The target was galectin from Plectus sambesii.

Target sequence: MHIHHPETPFYHCVAGKIHPGMKIEVYGKVKHGCHQSFTVELVSGPTIVLHMNPRFGYGGCHELVMNSNIGGCWGHEERHHNPFHHGDHFDLKIKVHESHYDITVNGCHVCHFHHRMSPFTVDGLRIHGDVKIEDIHLHHHHC

Starting minibinder sequence: GRRRRARRKALAAALGNLGQAYFYLGEAYAVLANNQDDPAPTPEQRREYRRQARRYYRKALKYYRKAIALDPSSEPLYPGYPYVLHQ

Modelled complex:
Amino acid sequence: MHIHHPETPFYHCVAGKIHPGMKIEVYGKVKHGCHQSFTVELVSGPTIVLHMNPRFGYGGCHELVMNSNIGGCWGHEERHHNPFHHGDHFDLKIKVHESHYDITVNGCHVCHFHHRMSPFTVDGLRIHGDVKIEDIHLHHHHC
Amino acid sequence: GRRRRARRKALAAALGNLGQAYFYLGEAYAVLANNQDDPAPTPEQRREYRRQARRYYRKALKYYRKAIALDPSSEPLYPGYPYVLHQ
């Protein structure tokens, strides 16, 4: 899968495509905007299996916030240093492993997000906020 | 006491979830309005989709505000909130 210059807000069906051995690449640019963050999510219908929220002042913070929303409930927030910067192009890689997602930005490891729900349940990729998307790729990765 | 606090948190969570549902409904209409694939929407259809998106964003804002008023610590749970404030 390869999608050029999609508009935001963005949604694409990825049902059956998210499992251990797969990688999602998002090439984009962090915009200056009123949201003071952007969001990349893997969803299963109304459920948010993986929520990735780099913040640039939103909620009084400049961290990368990771979470899930399962059964209408937000889980435990996992906070990391935010590798994204205003006005910068980025290469985000989300690699799917047996036990976790491996998050890499611009070739540097950022964090692991352990599976709270099976990655096989993911049916959608959703992106919104202060971001301009340049390309999205979905393909196999080497572990 | 504990029973009242737990009830307040449960109500705030429910209102926040309703805000989330309306936010993503607004996003769905925005995605439709932005569709460039065949068959692409007509300009009139795009205007209608954008009108529906704004309508649902305003509903999202209503319920986010109720949730935050009831539990102010919940505001960072709603990344859609700053977006709908500026719509």

All structures and binding outcomes described here came from computation, and none was measured.

The first mutant combined Y24E and E27D in the binder's first helix. Tyr24 had hydrogen-bonded to the target's Glu41 and Arg126 and rested against that arginine, while Glu27 lay against the target's Pro9 and His128. The pair was predicted to be harmful, and no reliable complex emerged. Trading a ring for a carboxylate near Glu41 may have been costly, but the two effects could not be separated.

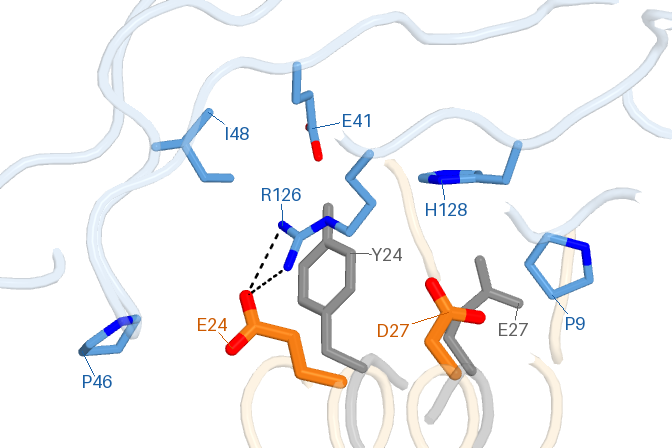
Y24E and E27D near the target's Pro9, Glu41, Arg126 and His128, with old side chains gray, new ones orange and target residues blue. In every panel, a dashed line is a polar contact in that particular model; some don't hold up in repeat predictions, and the text doesn't count them.

The starting design, still the baseline, next received V31A and E75D. Val31 had touched the target's Pro9, Phe10 and Tyr11, and the backbone of Glu75 had hydrogen-bonded to the target's Tyr58. Together they were predicted to destabilize the complex, leaving its geometry uncertain. Alanine perhaps covered too little of that nonpolar patch.

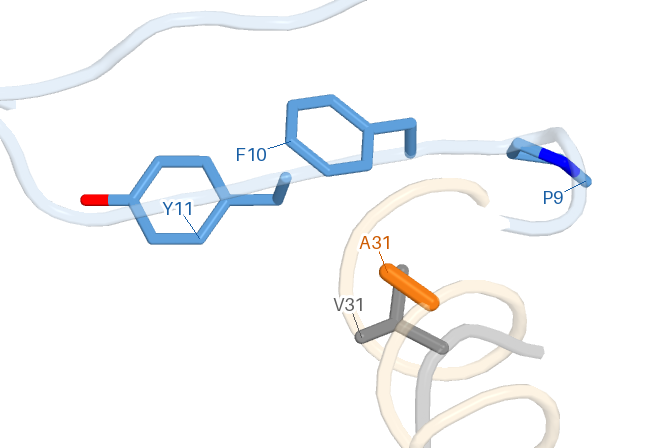
V31A beside the target's Pro9, Phe10 and Tyr11.

Y83F removed a hydroxyl from a fourth-helix ring that leaned on the target's His35. It was predicted to be helpful and became the baseline. The ring kept its partner, the binder's Pro76 and Pro79 gained contact with the target's Gly59 and Tyr58, respectively, and Leu77 lost a backbone hydrogen bond to the target's Trp74. The hydroxyl seemed dispensable, and its removal may have let nearby residues resettle.

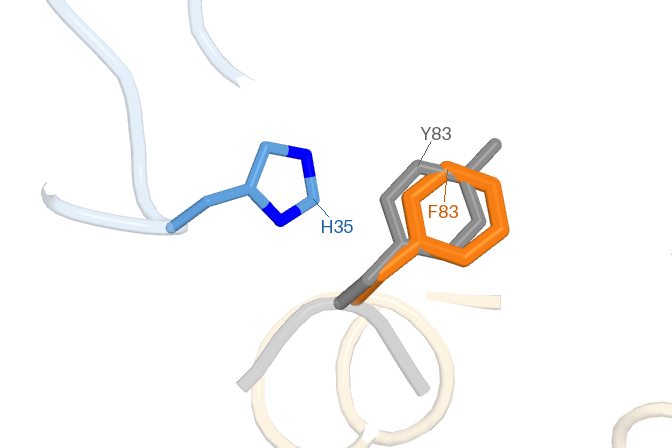
Y83F beside the target's His35.

Y24D and P79F altered the tyrosine bonded to the target's Glu41 and Arg126 and a loop proline touching the target's Thr39 and Tyr58. This mutant was predicted to be very harmful and could not be placed reliably. An acid at position 24 may again have been unsuitable, or phenylalanine may have crowded the loop.

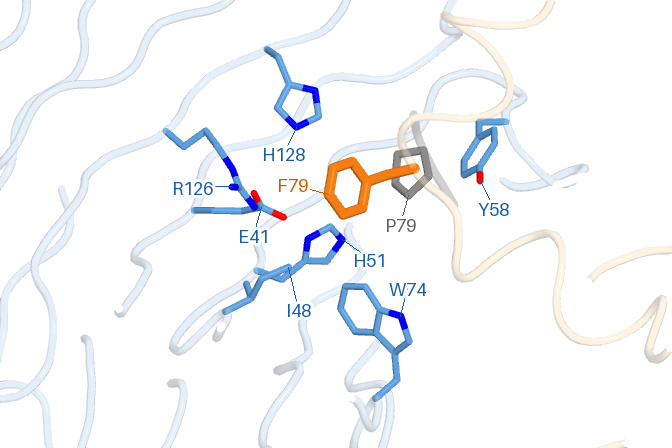
P79F among the target's Glu41, His51, Tyr58 and Trp74.

L77F enlarged a third-helix leucine lying on the target's Trp74, while F83L removed the ring next to the target's His35. Strong destabilization was predicted, with no dependable binding mode. Either replacement could have spoiled a close fit, since hydrophobic side chains differ in shape.

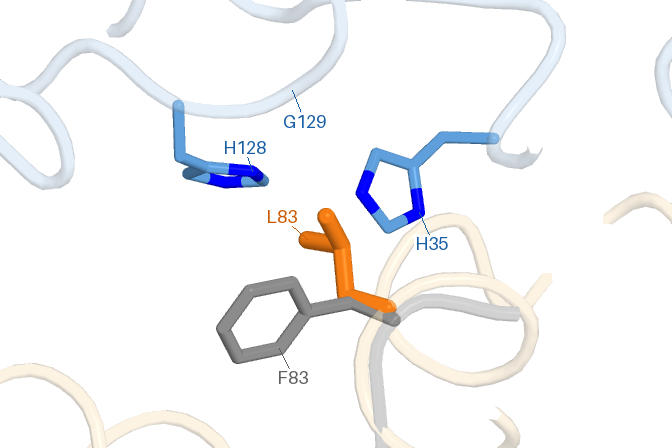
F83L with the target's His35, His128 and Gly129.

N34H replaced a first-helix asparagine that touched the target's Glu7. It was predicted to be harmless, with no clear gain, and was not retained. Histidine reached both Glu7 and Pro9 of the target, but the extra contact apparently added little.

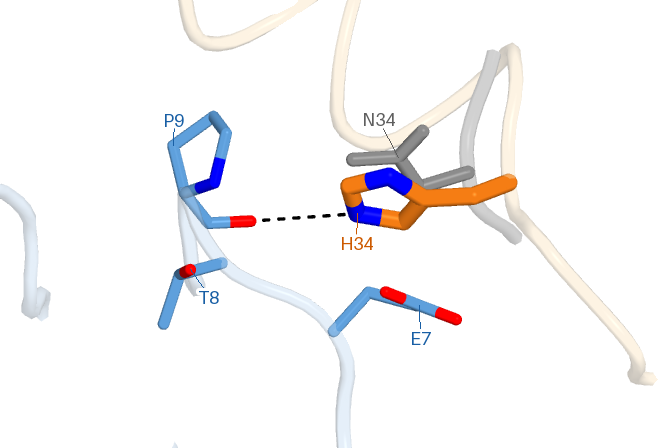
N34H near the target's Glu7, Thr8 and Pro9.

Y78F took the hydroxyl from a loop residue whose backbone hydrogen-bonded to the target's Tyr58. The replacement was predicted to be harmful, and the binder's placement became uncertain. A backbone contact did not explain this, as phenylalanine could have made it too.

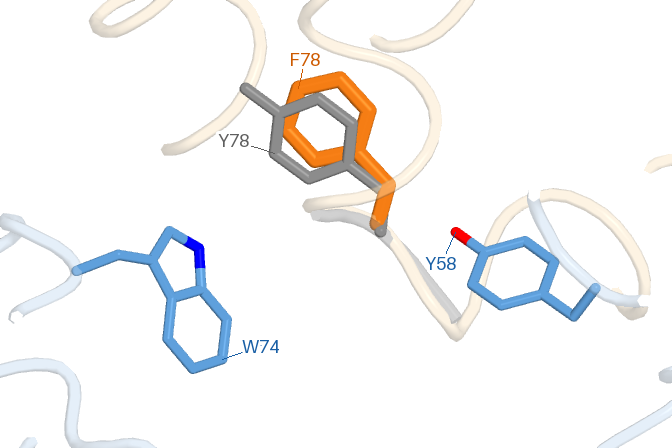
Y78F near the target's Tyr58 and Trp74.

Another mutant paired F23H, at a first-helix ring resting on the target's His128, with L77V, at the leucine on the target's Trp74. It was predicted to destabilize the complex greatly and yielded no trustworthy arrangement. A more polar ring or a shorter side chain could each have weakened nonpolar packing.

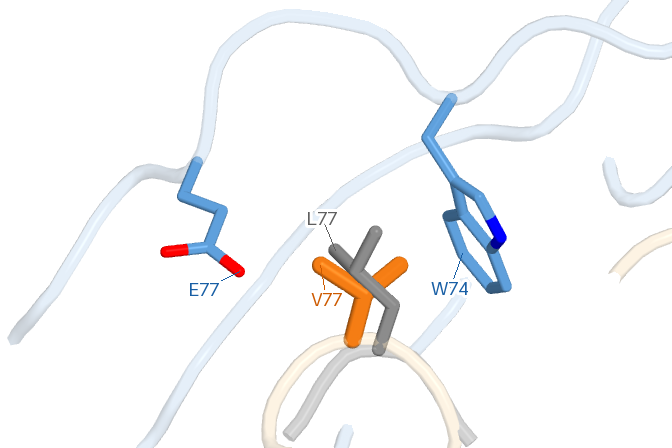
L77V near the target's Trp74 and Glu77.

N34K and P76Y changed the asparagine beside the target's Glu7 and a third-helix proline that touched the target's Gly59 and bonded through its backbone to the target's Arg55. The combination was predicted to be very harmful, with no convincing complex. Lysine might have suited a neighboring glutamate, but tyrosine lacked proline's compactness and rigidity; neither was tested alone.

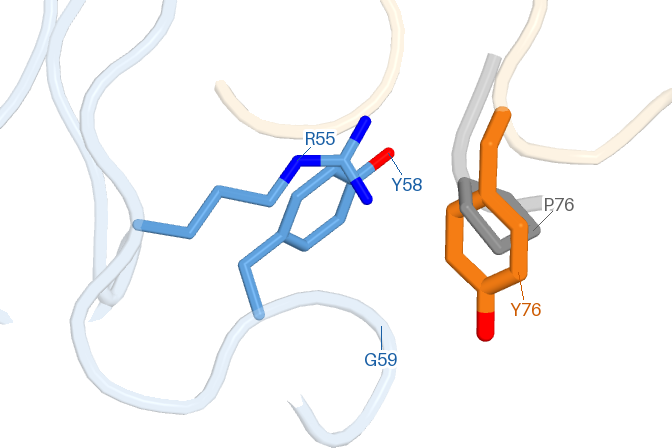
P76Y near the target's Arg55, Tyr58 and Gly59.

E27K reversed a charge next to the target's Pro9, and L77V again shortened the side chain on the target's Trp74. The pair was predicted to destabilize the complex severely, leaving the interface unresolved. Suspicion fell on the recurring valine, although lysine may also have been a poor partner for proline.

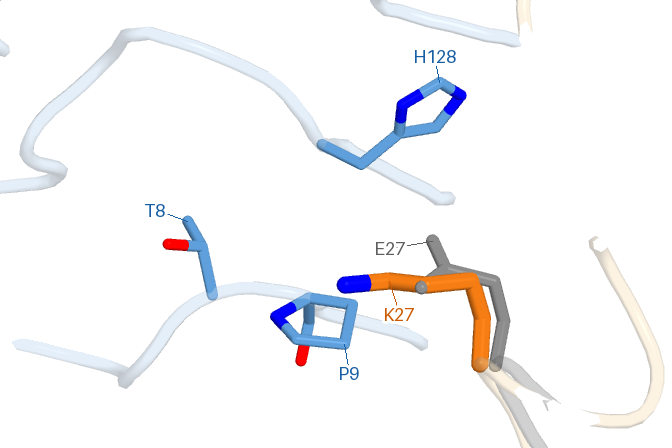
E27K, laid onto the earlier design's pose, near the target's Thr8, Pro9 and His128.

Q20E and E27R altered a first-helix glutamine that grazed the target's Asn69 and Trp74 and the glutamate on the target's Pro9. This mutant was predicted to be very harmful and found no well-defined position. Both new side chains were charged, and shedding their water against ring surfaces may have been expensive.

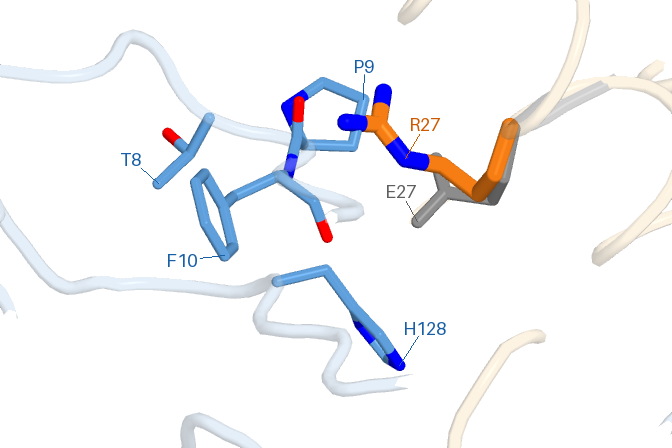
E27R, laid onto the earlier design's pose, near the target's Pro9, Phe10 and His128.

E27F and E75L replaced two glutamates, one touching the target's Pro9 and the other bonded through its backbone to the target's Tyr58. They were predicted to stabilize the complex, and both entered the baseline. Phe27 spread across the target's Pro9, Phe10, Arg126 and His128. Leu75 kept the backbone bond and added packing against Tyr58, which the binder's Pro79 no longer touched. Broader nonpolar contact probably helped, though each replacement's share was unknown.

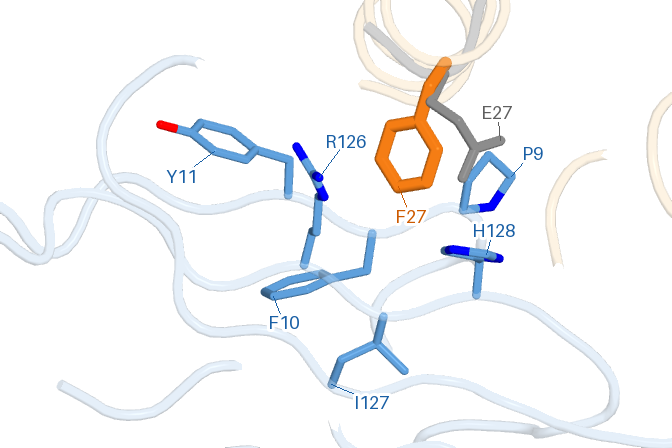
E27F among the target's Pro9, Phe10, Arg126 and His128.

Q20M was then combined with N34H. Gln20 had only brushed the target's Ile48, Asn69 and Trp74, and Asn34 had touched the target's Glu7. The mutant was predicted to be very helpful and became the baseline. Met20 settled against Trp74, while His34 kept the Glu7 contact. Because N34H alone had changed little in an earlier baseline, the likelier source of the gain was flexible, nonpolar methionine fitting against the indole ring.

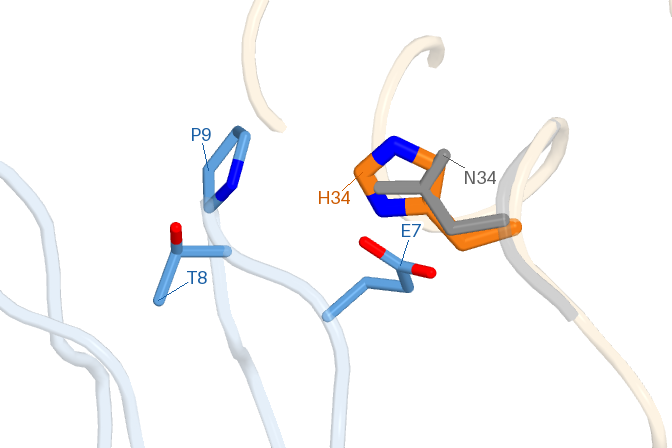
N34H, made together with Q20M, near the target's Glu7, Thr8 and Pro9.

F27H changed only the ring lying across the target's Pro9, Phe10, Arg126 and His128. It was predicted to destabilize the complex sharply, and no reliable structure was obtained. Aromatic character alone seemed insufficient: the site apparently preferred a larger, less polar ring.

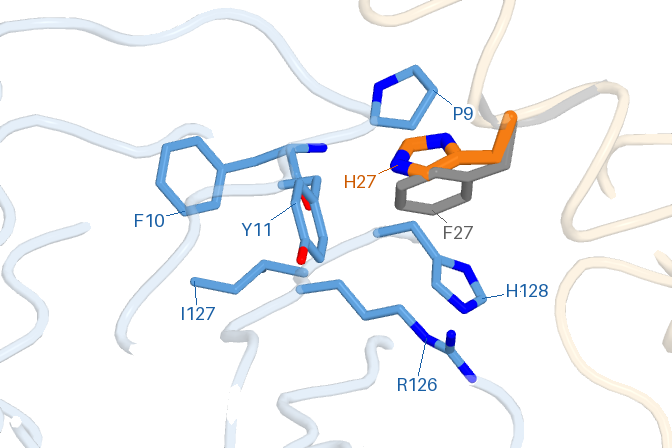
F27H, laid onto the earlier design's pose, among the target's Pro9, Phe10, Arg126 and His128.

Y57H, in the second helix, replaced a tyrosine that scarcely reached the target's Pro9. It was predicted to be harmless but brought no advantage, so the baseline stood. His57 made no persistent target contact, and the binder's Ala30 lost touch with Pro9. Both contacts were probably peripheral.

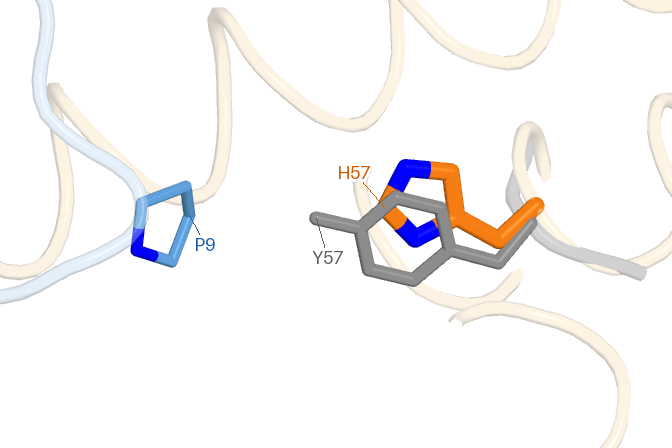
Y57H near the target's Pro9.

L77G removed the side chain on the target's Trp74, and P82S replaced a fourth-helix proline touching the target's His35 and Tyr58. The pair was predicted to be very harmful. Gly77 formed a backbone hydrogen bond to Trp74, while Ser82 kept the proline's partners and bonded to the backbone of His35, which also gained a bond to the backbone of the binder's Phe83. The binder's Pro79 shifted from Thr39 to Trp74, and its Leu75 and Pro76 lost their packing on Tyr58 and Gly59. The new hydrogen bonds apparently could not repay the lost packing and rigidity.

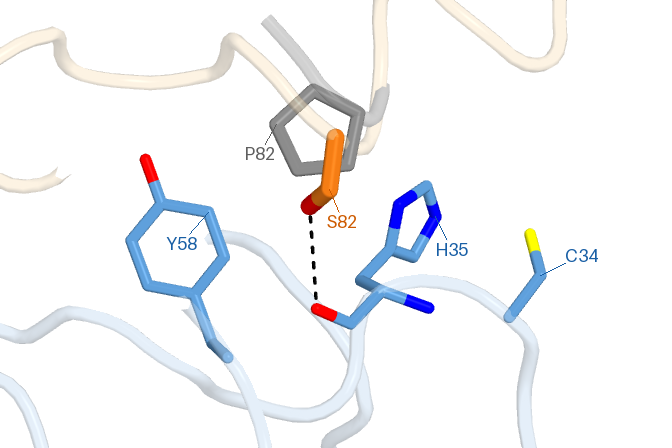
P82S near the target's Cys34, His35 and Tyr58.

N17T changed a first-helix asparagine that touched the target's Gly72 and hydrogen-bonded to its backbone. The replacement was predicted to be harmful. Threonine hardly reached Gly72, and among several other shifts, the binder's Pro79 left the target's Thr39 and His51. The shorter, branched side chain probably could not reproduce the amide's hydrogen bond.

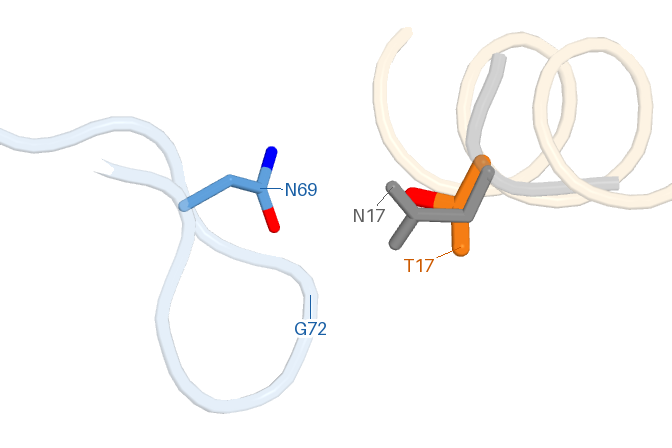
N17T near the target's Asn69 and Gly72.

The best design overall carried Q20M, E27F, N34H, E75L and Y83F. It was predicted to bind far better than the starting design, with a confidently modelled interface.

Final sequence: GRRRRARRKALAAALGNLGMAYFYLGFAYAVLAHNQDDPAPTPEQRREYRRQARRYYRKALKYYRKAIALDPSSLPLYPGYPFVLHQ

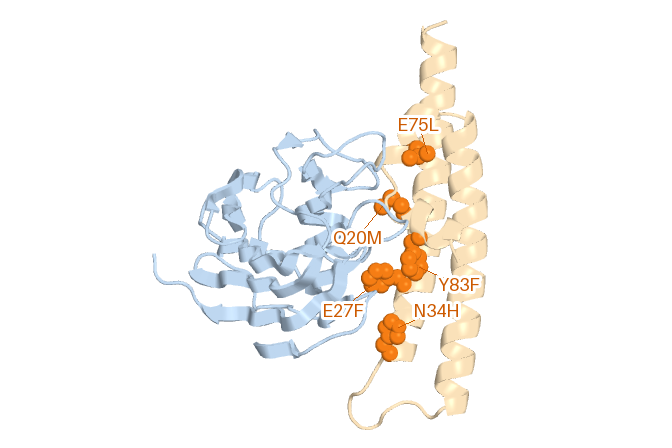
The final complex, with the target pale blue, the binder pale orange and side chains that differ from the start as orange spheres.

For this target, the predictions favored nonpolar side chains on its exposed rings: the binder's Phe27 across Pro9, Phe10, Arg126 and His128, Met20 on Trp74, Leu75 on Tyr58 and Phe83 on His35. They also favored keeping the binder's Asn17 bonded to the target's Gly72, and its loop residue Tyr78. With evidence only from paired replacements, they supported retaining Tyr24 for its hydrogen bonds to the target's Glu41 and Arg126, and the binder's Phe23, Val31, Leu77 and prolines 76, 79 and 82 for packing. Binder positions 34 and 57 tolerated histidine. The predictions disfavored histidine at 27, mutants with acids at 24 or new charged residues at 27, mutants that resized Leu77, and trading close packing for extra hydrogen bonds.